# Side-chain variation in a nanobody directed at a DUF4926 protein

A surface built largely from β-strands, with hydrophobic side chains lying beside acidic ones, poses a chemical problem: a binder must displace water from the nonpolar parts without leaving polar groups buried and unpaired. The site examined here, on a DUF4926 domain-containing protein from Acidobacteriaceae, was such a surface.

Target sequence: MTPAERADLPSLTEKIVHLETVQGDKLMAKLLFVFDEGETPDLFCVEVERGQEGTWIEKPEAGYSILLADVASVKVEPNQ

Starting nanobody (VHH) sequence: EVQLVESGGRLVRTGGSLRLSCAASGRTSSIYLMGWFRQAPGKEREVVAAINSGNPFTWHADFVKGRFTISRDNAKNTVYLQMNSLKPEDTAVYYCAASTSRNVRWSELDYWGQGTQVTVSS

Residues were numbered sequentially along each chain, not by an antibody scheme, and each variant was compared with the running best. However plausible, the structures and binding effects were only computed, never measured.

## 1. F57M

The CDR2 mutation F57M was predicted to impair binding. Binder Phe57 had rested against a hydrophobic patch formed by target Leu32, Phe33 and Phe44. The variant could not be placed reliably, so its contacts were unknown, but a flexible methionine probably matched this patch less well than a flat ring.

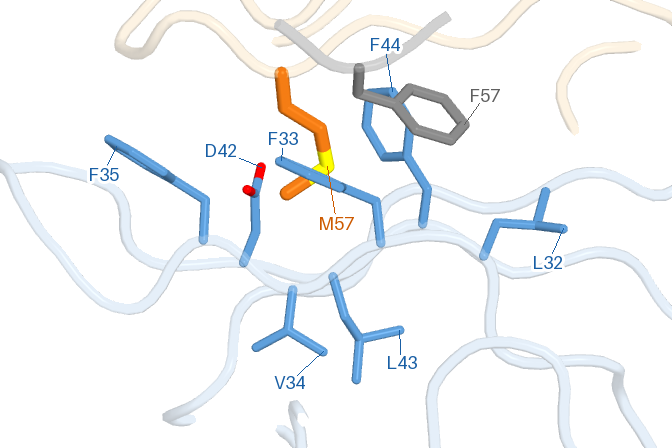
F57M near target Leu32, Phe33, Phe35 and Phe44, with the old side chain gray, the new one orange and target residues blue. Dashes in these pictures mark polar contacts in a single prediction; the text counts only contacts that most of the models share.

## 2. F57I

F57I gave a poorer predicted binder than the starting design. No dependable model showed whether isoleucine reached target Leu32, Phe33 or Phe44. Because isoleucine is strongly nonpolar, the result suggested that shape or aromaticity mattered in addition to hydrophobicity.

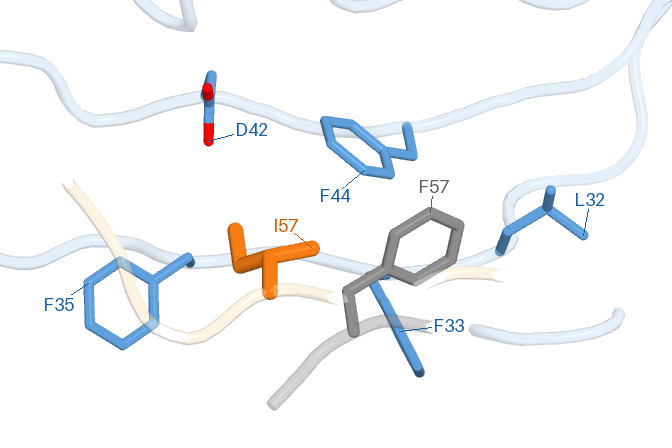
F57I with target Leu32, Phe33, Phe35 and Phe44.

## 3. Y32F

Y32F, in CDR1, left predicted binding essentially unchanged and was not retained. Binder Tyr32 had touched target Asp42 and Ser65, hydrogen-bonding to the former; phenylalanine kept only the Ser65 contact. Elsewhere, binder Val104 lost its backbone hydrogen bond with target Ser65, while binder Arg105 gained contact with target Ala62 and a hydrogen bond to target Tyr64. These changes may have offset one another.

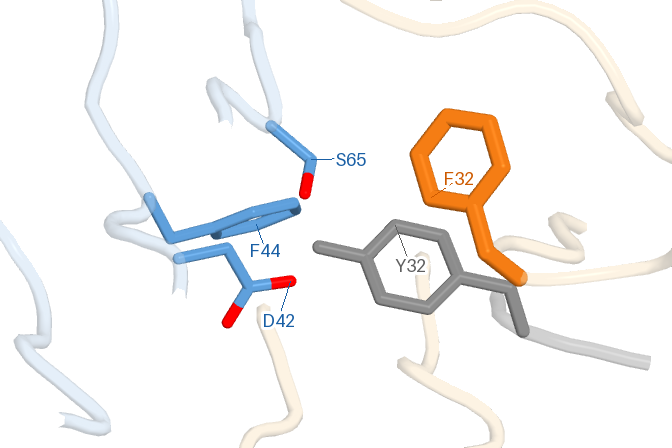
Y32F beside target Asp42, Phe44 and Ser65.

## 4. F57V

With F57V, the nanobody became a poorer predicted binder, and the starting design remained the running best. The variant's binding geometry was uncertain. Valine is short and β-branched, and presumably could not span target Leu32, Phe33 and Phe44 as the phenyl ring had.

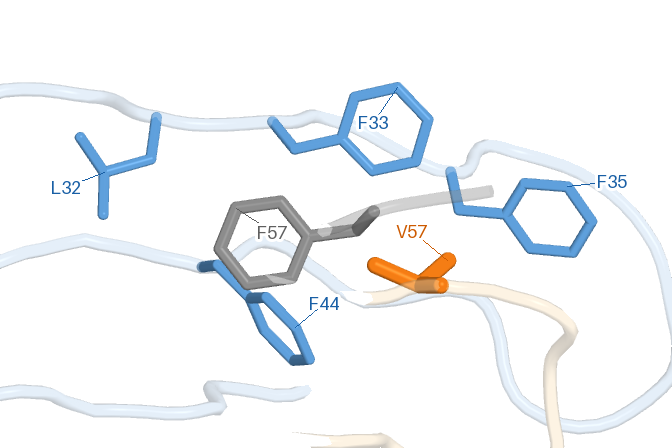
F57V with target Leu32, Phe33, Phe35 and Phe44.

## 5. G54H

The CDR2 mutation G54H was predicted to improve binding, and this variant became the running best. Binder Gly54 had only grazed target Phe35, and histidine made similarly faint contact with target Phe35 and Thr40. Meanwhile, binder Arg102 lost its hydrogen bond to target Thr40, and binder Asn103 its backbone pairing with target Ser65. The contacts therefore did not explain the gain, although replacing a glycine may have restrained the loop.

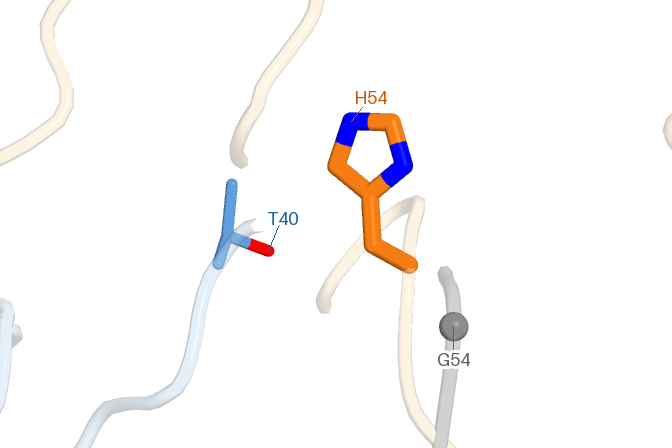
G54H beside target Thr40.

## 6. N103S, V104P and W106Y

Together, the CDR3 mutations N103S, V104P and W106Y gave a far poorer predicted binder. In the running best, binder Asn103 touched target Ile66 and hydrogen-bonded to target Asp70 and the Leu67 backbone. Binder Val104 and Trp106 paired backbone to backbone with target Ser65 and Gly63, respectively, and the tryptophan also lay against target Phe44.

No credible complex emerged for the variant. Proline lacks an amide hydrogen for strand pairing, and serine and tyrosine are smaller than the residues they replaced, but the loss could not be assigned to any single mutation.

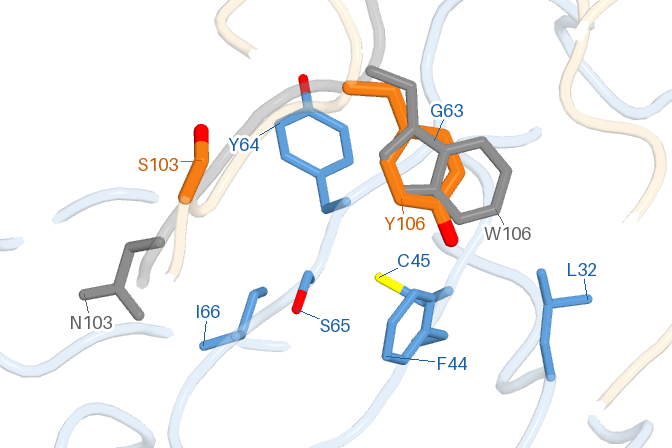
W106Y and N103S with target Phe44, Gly63, Tyr64, Ser65 and Ile66.

## 7. F57I

Introduced into the design carrying His54, F57I was predicted to impair binding severely. It removed the ring that met target Leu32, Phe33 and Phe44, and the variant's placement was unreliable. The nearby histidine apparently did not make a branched aliphatic residue acceptable here.

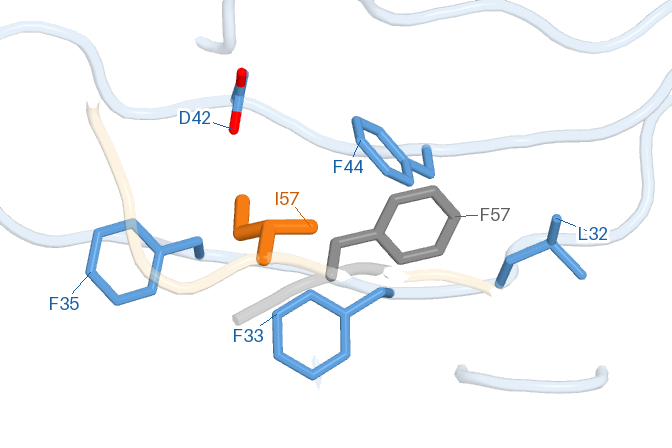
F57I near target Leu32, Phe33, Phe35 and Phe44.

## 8. N55D

N55D, in CDR2, produced a poorer predicted binder. Binder Asn55 had contacted target Phe35 and Phe44 and hydrogen-bonded to target Asp42. Aspartate lay against target Phe33 and Phe35, but placed a negative charge near Asp42 in place of that bond. Binder Asn103 regained its backbone pairing with target Ser65, whereas binder Trp106 lost its hydrogen bond to the same residue. Since asparagine and aspartate are similar in size, charge repulsion and the missing donor were the likely causes.

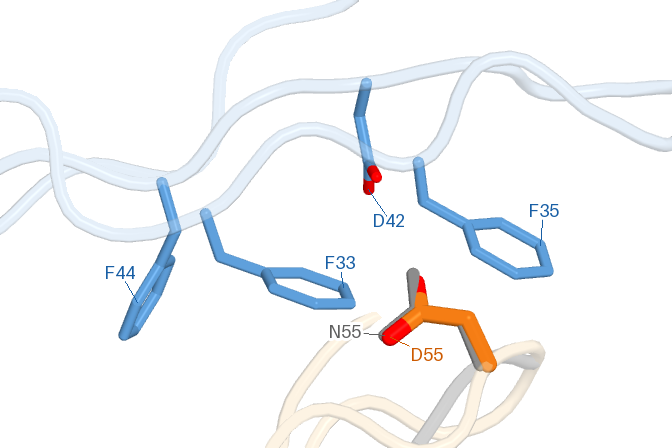
N55D with target Phe33, Phe35, Asp42 and Phe44.

## 9. F57V

F57V, now in the His54 background, yielded a much poorer predicted binder. The valine's contacts could not be established with confidence. Taken with the methionine and isoleucine variants, this suggested that target Leu32, Phe33 and Phe44 favored a broad aromatic partner.

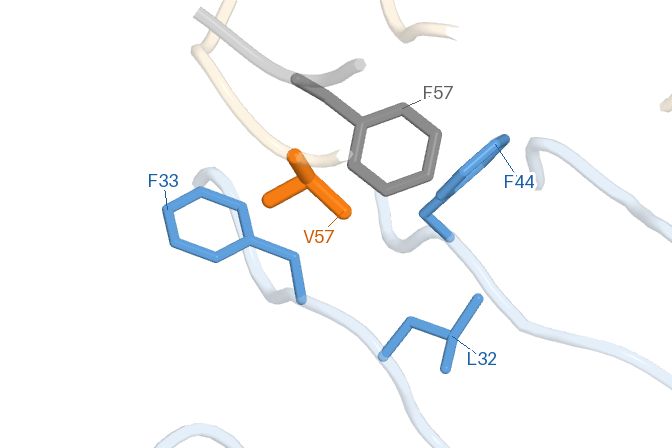
F57V beside target Leu32, Phe33 and Phe44.

## 10. W106N

The CDR3 mutation W106N was predicted to impair binding. Asparagine preserved the backbone pairing with target Gly63 and added hydrogen bonds to the backbone of target Pro60 and Gly63. However, it gave up the tryptophan's contact with target Phe44 and hydrogen bond to target Ser65. Among other shifts, binder Trp59 gained contact with target Phe44 as binder Asn52 lost it. The new polar bonds, which must compete with water, apparently did not compensate for the large indole surface.

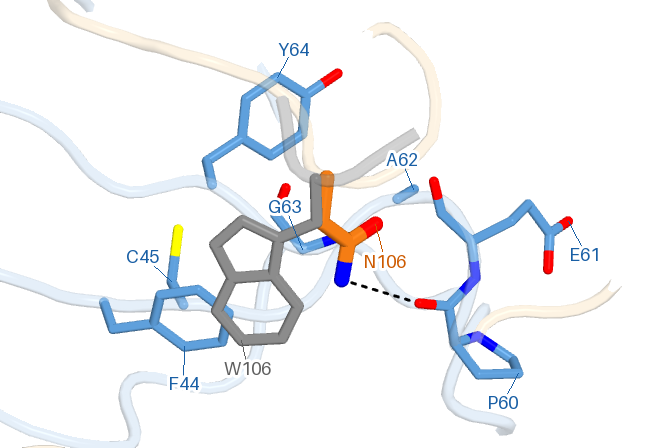
W106N with target Phe44, Pro60, Gly63 and Tyr64.

## 11. W106P

W106P made the nanobody a far poorer predicted binder, leaving the G54H design as the running best. No trustworthy bound arrangement was obtained. Proline removed the indole that had met target Phe44 and, unlike asparagine, also removed the backbone amide hydrogen and constrained the chain. Disrupted pairing with target Gly63 could account for the larger penalty.

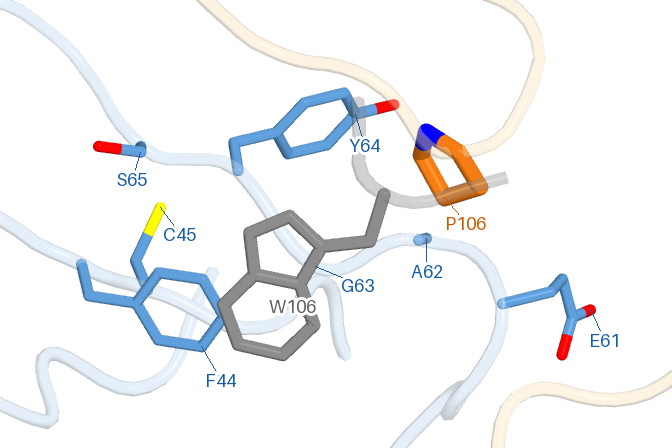
W106P near target Phe44, Gly63, Tyr64 and Ser65.

## 12. N52S, R105M and S107R

Combining N52S in CDR2 with R105M and S107R in CDR3 was predicted to improve binding, and all were carried forward. Binder Ser52 kept the contact with target Phe44. Binder Met105 still lay against target Tyr64 but lacked the arginine's salt bridge to target Glu47. Binder Arg107 made fuller contact with target Glu61 than serine had, a plausible match of opposite charges.

Binder His54 also gained hydrogen bonds to target Thr40 and Asp42, while binder Tyr32 exchanged its Asp42 bond and Ser65 contact for contact with Thr40. This variant alone could not show which mutation helped.

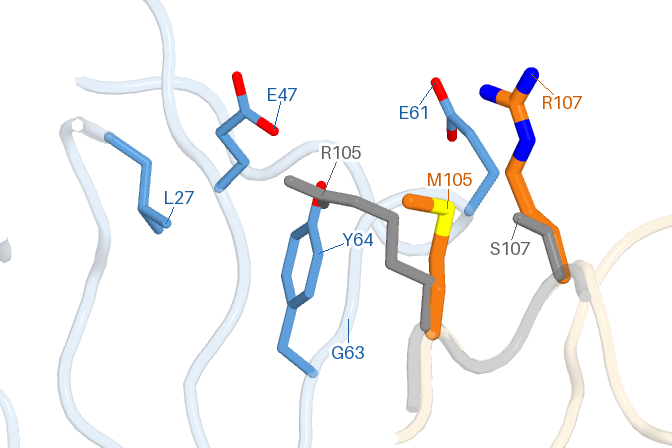
R105M and S107R with target Glu47, Glu61 and Tyr64.

## 13. P56L

The CDR2 variant P56L was a poorer predicted binder. Binder Pro56 had nestled against target Phe33 and Phe35, whereas leucine only brushed Phe33. New interactions of binder Asn103 with target Ile66, and of binder Arg107 with the target Glu61 backbone, were not enough to compensate. The compact, rigid proline may have both fitted the aromatic surface and shaped the loop.

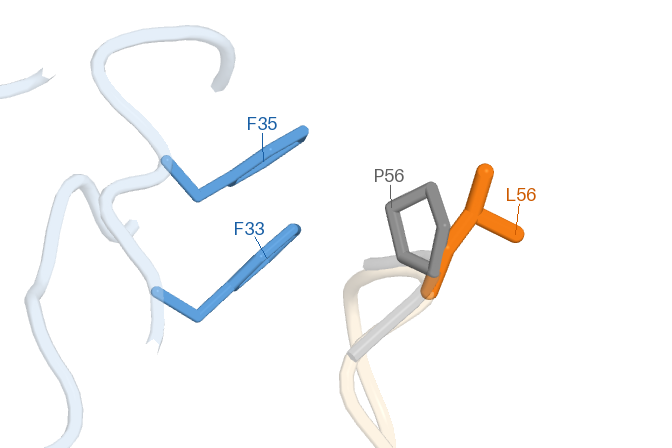
P56L beside target Phe33 and Phe35.

## 14. M105R

M105R, which restored the original CDR3 residue, was predicted to improve binding and was retained. Arginine kept the contact with target Tyr64 and re-formed the salt bridge to target Glu47, probably the source of the gain. By implication, the benefit in variant 12 had come from N52S, S107R or both, despite R105M.

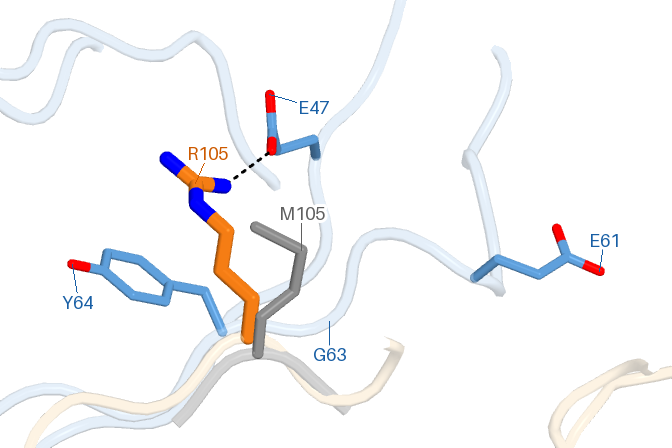
M105R with target Glu47, Glu61 and Tyr64.

## 15. R105I

R105I resulted in a poorer predicted binder, so arginine stayed. Like methionine, isoleucine contacted target Tyr64 but offered no charge to target Glu47. Arginine seemed to suit this position because it could lie against the ring while also pairing with the acid.

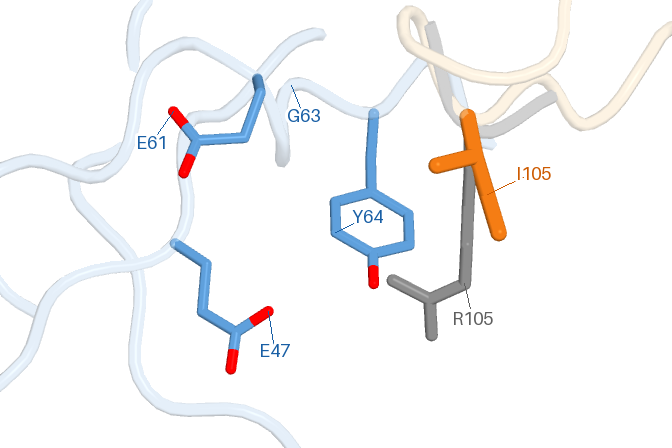
R105I near target Glu47, Glu61 and Tyr64.

## 16. R102V

The CDR3 mutation R102V was predicted to improve binding and entered the running best. Binder Arg102 had touched target Thr40 and Leu67 without forming a salt bridge. Valine kept only the Leu67 contact, and neighboring binder Asn103 recovered its backbone hydrogen bond with target Ser65. A small, strand-favoring hydrophobic residue may have suited the leucine and helped align the CDR3 backbone.

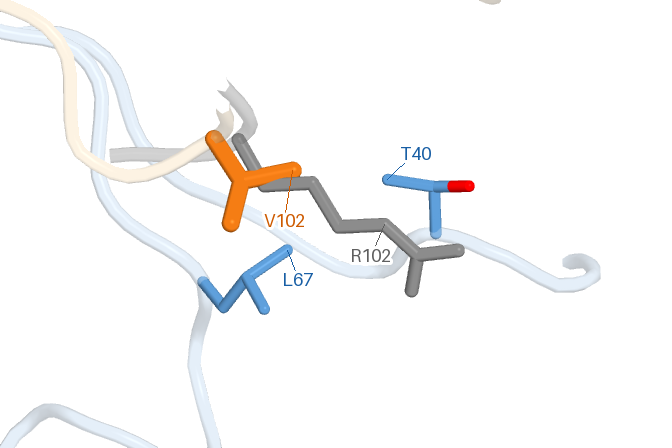
R102V beside target Thr40 and Leu67.

## The overall best design

Variant 16 was the overall best, differing from the start by N52S, G54H, R102V and S107R. It was a far better predicted binder than the starting nanobody, and its interface was modelled with confidence.

Final sequence: EVQLVESGGRLVRTGGSLRLSCAASGRTSSIYLMGWFRQAPGKEREVVAAISSHNPFTWHADFVKGRFTISRDNAKNTVYLQMNSLKPEDTAVYYCAASTSVNVRWRELDYWGQGTQVTVSS

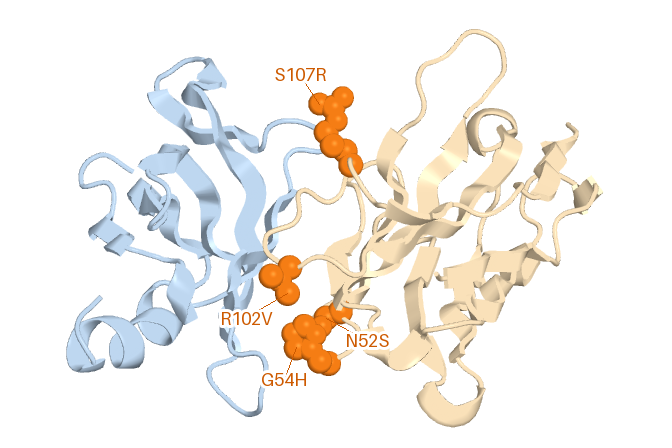
The whole final complex, with the target pale blue, the binder pale orange and side chains that differ from the start as orange spheres.

## What the predictions favored

In CDR2, the predictions favored binder Phe57 against target Leu32, Phe33 and Phe44, Pro56 against target Phe33 and Phe35, and a neutral hydrogen-bond donor, Asn55, beside target Asp42. Histidine was preferred to glycine at binder position 54. Binder Ser52 and Arg107 were favored jointly, though never separated, and binder position 32 accepted tyrosine or phenylalanine.

In CDR3, they favored a backbone able to pair with target Gly63 and Ser65. Along it, the preferred binder side chains were a small hydrophobic Val102 at target Leu67, a positive Arg105 at target Glu47 and Tyr64, and a large aromatic Trp106 at target Phe44. Binder Asn103 hydrogen-bonded to target Asp70 but was never varied alone.

The predictions disfavored nonaromatic replacements for binder Phe57 or Trp106, leucine at 56, a negative charge at 55, uncharged residues at 105, and proline within the paired stretch of CDR3.